Q: The target is a thioredoxin family protein from Actinomycetota, with this sequence: MTEAGRPVRVEILARKDCQCRGMARIVVERVIDELDVSADVKVVEITNQAQAKKRGFLGSPSVRVNGLDVEPGTNGSREVTLGDRVYRSERGLQGWPDSRWIRAALVVAQTASSEGDGDGGSSARSSSTSP

The starting design is a 78-residue minibinder: SVKGVRRILRLAQDDFRSGVKNAKTGEQALRQLSMFENELLRVYATAPEETKASVMEVIAEFERIAAAKVAADLASRQ

Here is the predicted structure of the unmutated complex.
């Protein structure tokens, strides 16, 4: 049973012809299900350089949780590109983010939602339920 | 959750079938198989018991599809 609150926003940014978009989506959905996180997953199609620049697109596919790329250290300024993105994982190179980064990002996002929502909506009990 | 696992299996079936159909070599098909098996086995590990057989059935389907692609590719190279 999930409490009322804002779902975590998950964006999968990819070119239309991206060969690894599907795997990125599957990994995201698996981690969401394992964590039982309330999340909205959206696939965002990037079609040209102008969109890539506007979105700060780091290559296809990218995964963002509440607007932040899940790969550690990407706020250290990587170049915008329409190209394929290569991720280093324990098992070598792959075309989608490590599931552990996605997991960490979702846990952080869930914790932030709980802190923001946890105090604001509690009302005094005025119910007719028997004590 | 049952709903979550079923959603994942549908997504995987659609994407794997398309990916292997479009694969140009048996090596590409084997990469697709490895990627999907790894993720589906992770799904299996935490899946509700009633969905575990379905996960294994999908893995077996993917193995058959990839094997057929590899065999076709090998035949075309000789």
């Amino acid at each position: 049973m999930t409490e009322a609150g804002r779902p975590v926003r998950v964006e999968i940014l990819a070119r239309k012809d991206c060969q690894c978009r599907g795997m990125a989506r599957i990994v995201v959905e698996r981690v969401i299900d394992e964590l039982d996180v309330s999340a909205d997953v959206k696939v965002v199609e990037i079609t040209n350089q102008a969109q890539a620049k506007k979105r700060g697109f780091l290559g296809s596919p990218s995964v963002r949780v509440n607007g932040l790329d899940v790969e550690p250290g990407t706020n250290g300024s990587r170049e915008v590109t329409l190209g394929d993105r290569v991720y280093r994982s324990e098992r070598g190179l792959q075309g989608w983010p490590d599931s552990r980064w996605i997991r960490a990002a979702l846990v952080v996002a869930q914790t932030a939602s709980s802190e923001g929502d946890g105090d604001g909506g509690s009302s005094a009990r005025s119910s007719s339920t028997s004590p | 959750s049952v709903k979550g696992v079923r959603r994942i299996l549908r997504l995987a079936q659609d994407d794997f079938r398309s990916g292997v159909k479009n694969a140009k070599t048996g090596e590409q098909a084997l990469r697709q198989l490895s990627m999907f098996e790894n993720e589906l086995l992770r799904v299996y590990a935490t899946a509700p018991e009633e969905t575990k057989a379905s996960v294994m059935e999908v893995i077996a389907e993917f193995e058959r599809i990839a094997a057929a692609k590899v065999a076709a590719d090998l035949a075309s190279r000789q």

Where do they meet?

A: Every structure and binding outcome here is a computed prediction, not a measurement. The binder's first two helices lie against a helical stretch of the target, which offers nonpolar surface at Gly22, Met23, Ile26 and Val27 and charges at Arg25, Glu29, Arg30 and Asp33. Target loops add Arg91 and Trp96.

Q: Is a mutant with serine in place of the binder's Val43 predicted to improve on the start?

A: No, it is a step backward. Val43, in helix 2, rests against target Arg30, and with serine the binder has no reliable placement. A small polar side chain probably covers the arginine's hydrocarbon stem less well. The start remains the working design.

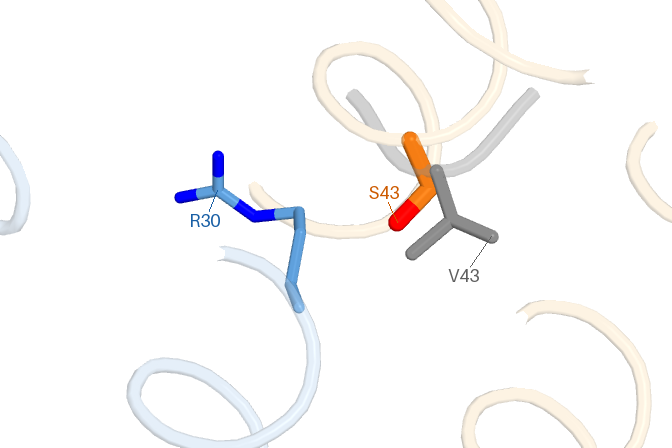
Serine (orange) in place of Val43 (gray), with target Arg30 (blue). The close-ups each come from a single predicted structure, whose polar contacts are dashed; the discussion ignores those that don't recur across predictions.

Q: Do aspartate in place of Ser1, valine in place of Ile8 and arginine in place of Asp15 push affinity up or down?

A: Far down, in the prediction. Ser1 hydrogen-bonds to target Asp33, while in helix 1 Ile8 lies against target Glu29 and Arg30, and Asp15 against target Gly22. The mutant's pose is uncertain. Repulsion from Asp33, thinner packing or crowding at Gly22 could each contribute, but the edits cannot be separated.

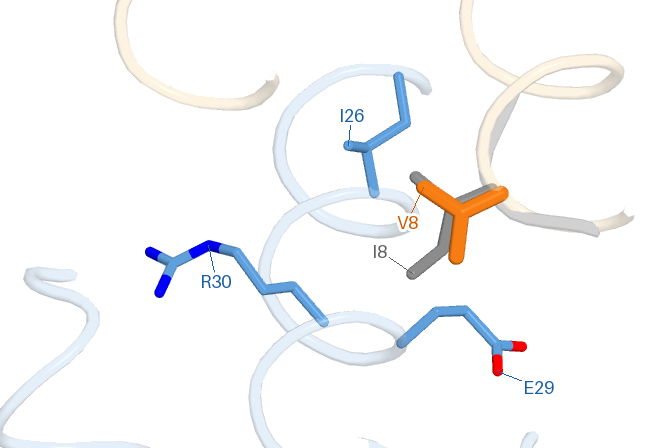
Valine in place of Ile8, laid onto the earlier design's pose, with target Ile26, Glu29 and Arg30.

Q: With leucine in place of Glu39, does the binder hold more tightly?

A: No, predicted binding is much weaker. From helix 2, Glu39 lies across target Met23 and Val27 and forms a salt bridge with Arg30. Leucine could supply nonpolar contact but cannot pair with a charge, which may be why no convincing complex emerges.

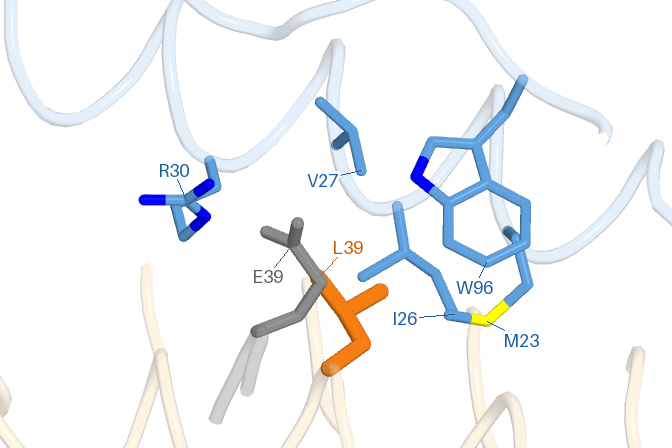
Leucine in place of Glu39, with target Met23, Ile26, Val27, Arg30 and Trp96.

Q: Is it an improvement to put glutamate in place of Arg42, isoleucine in place of Val43 and lysine in place of Ala60?

A: No, the prediction is worse, with no dependable pose. Arg42 and Val43 both contact target Arg30, while Ala60 in helix 3 has no lasting contact. Arg42 also sits near target Arg91, so an acid would seem to suit its positive surroundings, but any benefit is hidden in this combination.

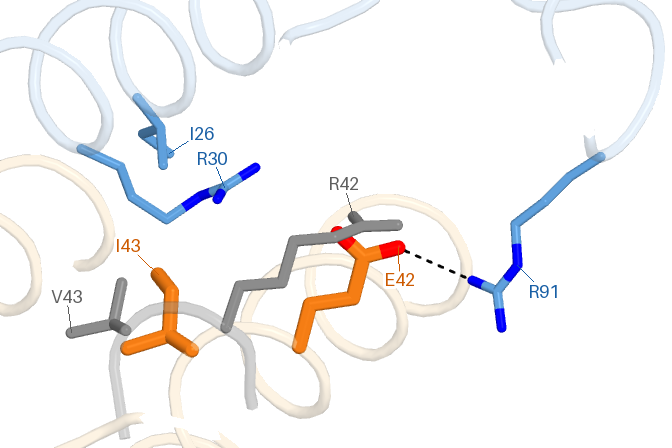
Glutamate in place of Arg42 and isoleucine in place of Val43, with target Ile26, Arg30 and Arg91.

Q: Which way does valine in place of Ala12 move affinity?

A: Sharply down, as modelled. Ala12 in helix 1 just grazes target Ile26, and the mutant cannot be placed with confidence. Valine branches close to the backbone, so it may crowd that spot or weaken the helix.

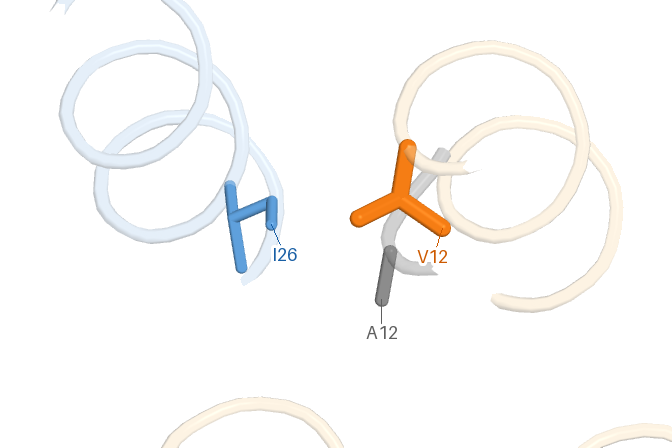
Valine in place of Ala12, with target Ile26.

Q: Is binding tighter with threonine in place of Ile8, lysine in place of Leu11 and tryptophan in place of Glu39?

A: No, it is expected to be far weaker, and the pose is unresolved. Ile8 normally leans on target Glu29 and Arg30, and Leu11 brushes target Arg25, Ile26 and Glu29. Both become more polar, while a bulky ring replaces the acid that pairs with Arg30. Any of these could hurt.

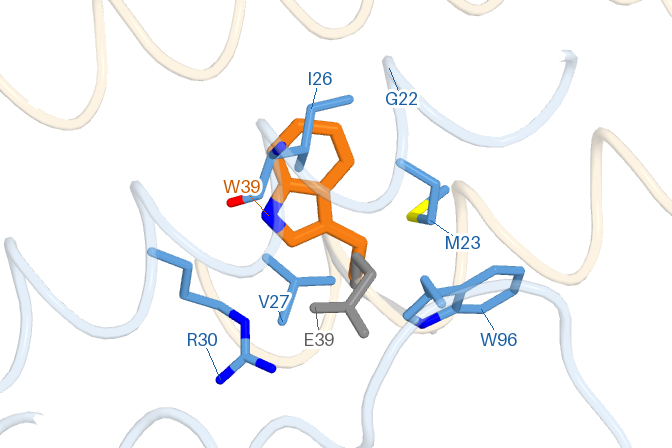
Tryptophan in place of Glu39, laid onto the earlier design's pose, with target residues including Met23, Val27 and Arg30.

Q: Does glycine in place of Glu39 improve on the working design?

A: No, it is a large predicted step backward, without a trustworthy pose. Glycine removes both the salt bridge to target Arg30 and the side chain covering target Met23 and Val27. Its flexibility may also loosen helix 2.

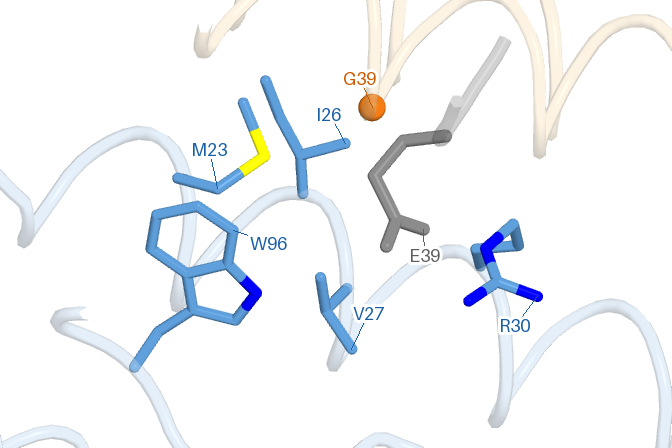
Glycine in place of Glu39, with target Met23, Ile26, Val27, Arg30 and Trp96.

Q: Does tyrosine in place of Arg42 raise or lower affinity?

A: Neither, it seems: the prediction is about the same. Tyrosine keeps the contact with target Arg30 and removes a positive charge near that residue and target Arg91. This suggests the repulsion costs little. The working design keeps Arg42.

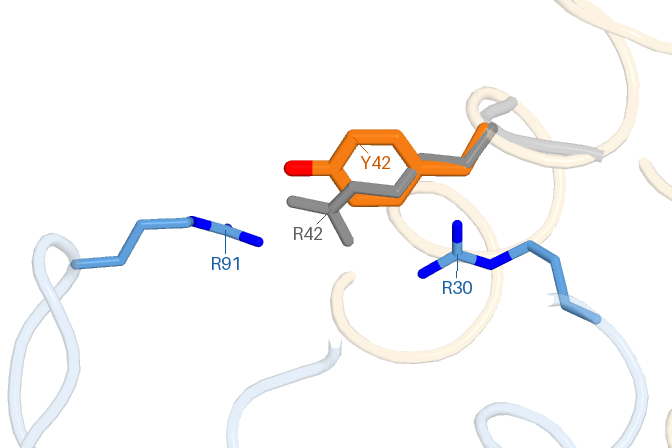
Tyrosine in place of Arg42, with target Arg30 and Arg91.

Q: Does the mutant with asparagine in place of Glu39 bind more tightly?

A: No, computed binding is far weaker, and its position on the target is unclear. Asparagine is polar but shorter and uncharged. Polarity alone apparently cannot replace a side chain that reaches across target Met23 and Val27 and pairs with Arg30.

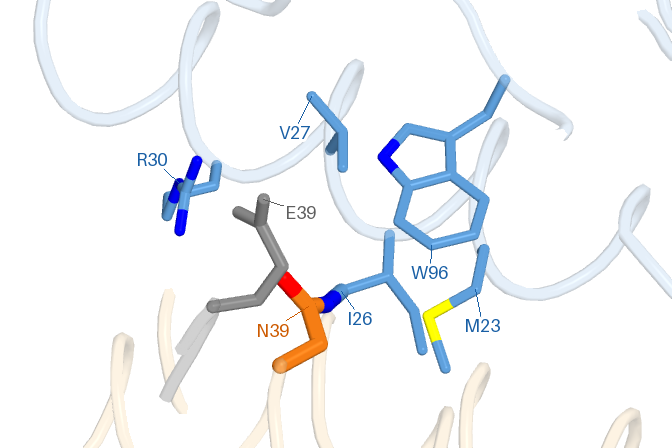
Asparagine in place of Glu39, with target Met23, Ile26, Val27, Arg30 and Trp96.

Q: Is phenylalanine in place of Gln32 an improvement?

A: Yes, a predicted improvement, and it enters the working design. Gln32 in helix 2 has no consistent target contact, whereas the ring lightly touches Gln19 in a target loop. It may extend the interface, though so faint a contact is only a partial explanation.

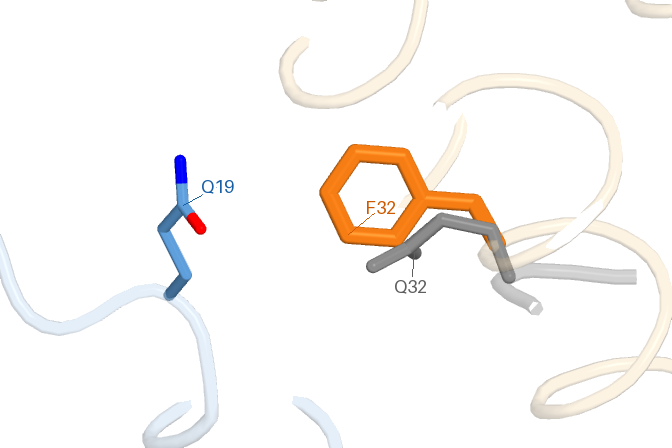
Phenylalanine in place of Gln32, with target Gln19.

Q: Does leucine in place of Ala12 send affinity up or down?

A: Down, by the prediction, so alanine stays. Leucine presses on target Ile26, which alanine only skims. Binder Asp15 also gains contact with Ile26, and binder Asn38 with target Arg91, while binder Phe36 leaves Ile26 and binder Arg42 is no longer near Arg91. Since valine also does poorly here, extra bulk probably disturbs the fit even when it adds contacts.

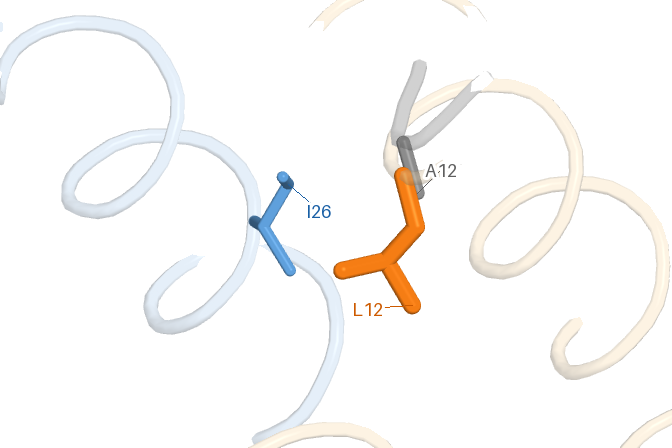
Leucine in place of Ala12, with target Ile26.

Q: Does histidine in place of Phe36 tighten binding?

A: Yes, modelled binding is much tighter, and the edit is carried forward. Phe36 in helix 2 contacts target Met23 and Ile26, while histidine contacts only Met23. A smaller, more polar ring may sit more comfortably there, but the contacts alone do not explain so large a gain.

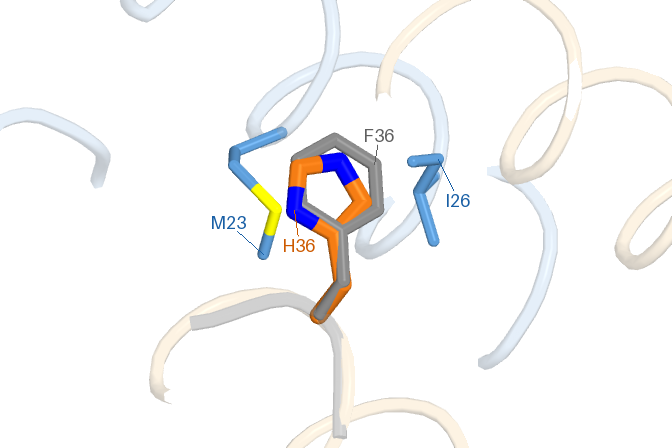
Histidine in place of Phe36, with target Met23 and Ile26.

Q: Does tyrosine in place of Glu39 improve on this working design?

A: No, it is predicted to be far worse and has no well-defined pose. In the working design, Glu39 spans target Met23, Ile26 and Val27 and pairs with Arg30. Leucine, glycine, asparagine and tyrosine differ widely, so their shared lack of negative charge is a likely reason they all fare badly.

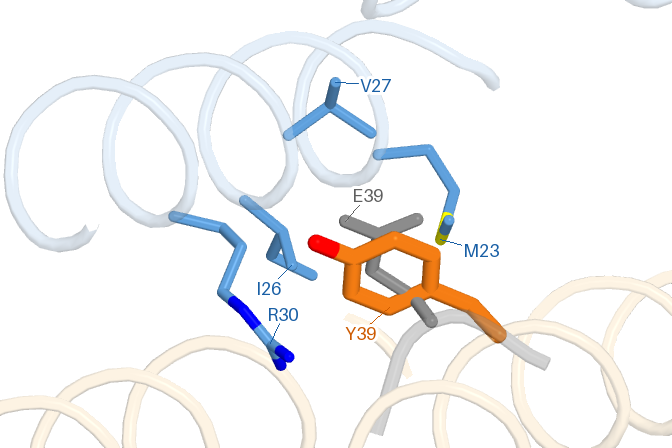
Tyrosine in place of Glu39, with target Met23, Ile26, Val27 and Arg30.

Q: What does glutamate in place of Asp15 do to affinity?

A: Predicted affinity falls steeply, so aspartate stays. Both acids rest against target Gly22, and the mutant even gains a salt bridge from binder Arg7 to target Glu29. Those contacts do not account for the loss. Perhaps the longer side chain fits poorly so close to the target's backbone.

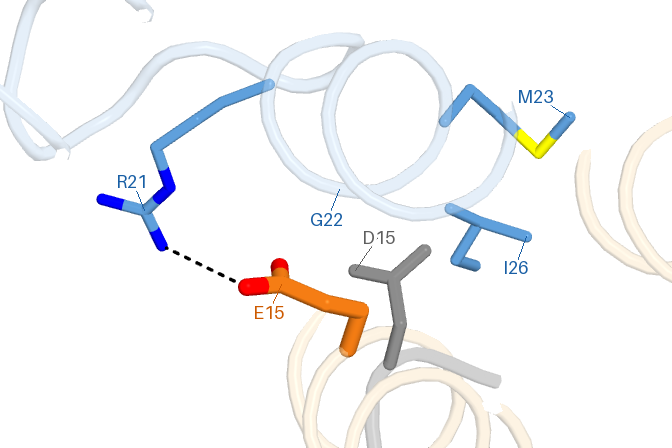
Glutamate in place of Asp15, with target Arg21, Gly22, Met23 and Ile26.

Q: Is binding tighter with asparagine in place of Thr51?

A: No, computed binding is essentially unchanged, and the edit is not kept. Neither side chain at this helix 3 position holds a contact with the target. The bridge from binder Arg7 to target Glu29 appears here too, without evident benefit.

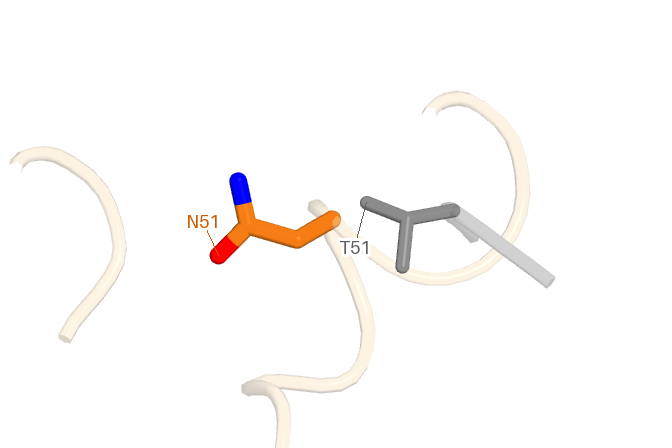
Asparagine in place of Thr51, with no target residue close enough to be drawn.

Q: Is a mutant with lysine in place of Arg10, leucine in place of Gly19 and glutamate in place of Gln28 an improvement?

A: Yes, it is predicted to be better, and all three edits join the working design. None of the old residues has a persistent target contact. Now binder Leu19 in helix 1 lies against target Gln19, binder Glu28 in helix 2 grazes it, and Lys10 still has no steady partner. Leucine may add packing and firm up the helix, but no single edit can take the credit.

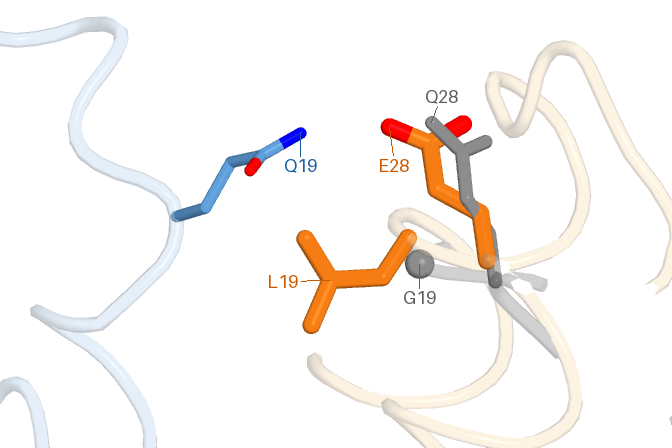
Leucine in place of Gly19 and glutamate in place of Gln28, with target Gln19.

Q: Do methionine in place of Phe32, phenylalanine in place of His36 and arginine in place of Glu37 push affinity up or down?

A: Far down, as predicted, and none is kept. Methionine contacts target Gln19 as Phe32 does, Phe36 adds target Ile26 to the contact with Met23, and position 37 has no regular target contact either way. Losing histidine is a plausible cause given its earlier effect alone, though the other helix 2 edits may contribute.

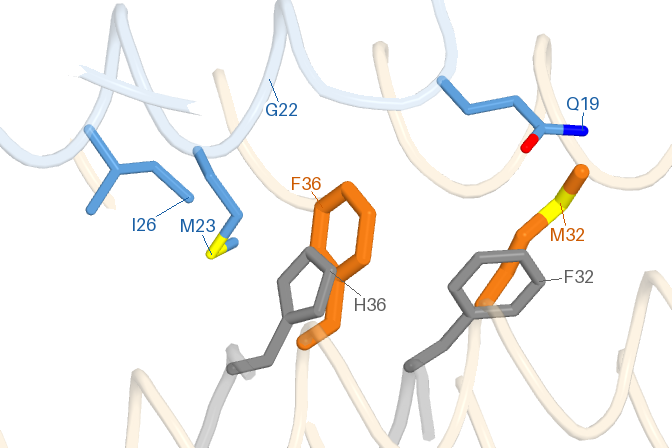
Phenylalanine in place of His36 and methionine in place of Phe32, with target Gln19, Gly22, Met23 and Ile26.

Q: Which design comes out best overall?

A: The one carrying Lys10, Leu19, Glu28, Phe32 and His36. It is predicted to bind far better than the start, with a confidently modelled interface. Its sequence is: SVKGVRRILKLAQDDFRSLVKNAKTGEEALRFLSMHENELLRVYATAPEETKASVMEVIAEFERIAAAKVAADLASRQ

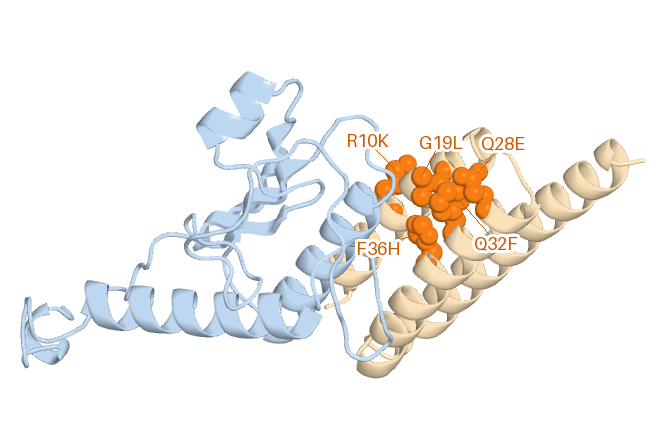
The whole final complex, with the target pale blue, the binder pale orange and side chains that differ from the start as orange spheres.

Q: What does this target want from a binder?

A: The predictions favor glutamate at binder position 39, lying over target Met23, Ile26 and Val27 and pairing with Arg30. They strongly prefer histidine to phenylalanine at 36, beside target Met23, and aspartate to glutamate at 15, against target Gly22. They also favor a small alanine at 12 and nonpolar valine over serine at 43. Near target Gln19, phenylalanine at 32 helps, and Leu19 and Glu28 are favored as a set with Lys10.

The rest of the modelled interface has binder Ser1 hydrogen-bonded to target Asp33, binder Arg7 paired with target Glu29, binder Ile8 and Leu11 along the target's charged side chains, and binder Met35 against target Met23 and Trp96, although no mutant isolates their roles. Position 42 accepts arginine or tyrosine.

The predictions argue against removing the charge at 39, enlarging 12 or 15, or restoring phenylalanine at 36. They also caution against judging an edit by added contact alone: at both 12 and 36, the favored side chain is the one that touches target Ile26 less.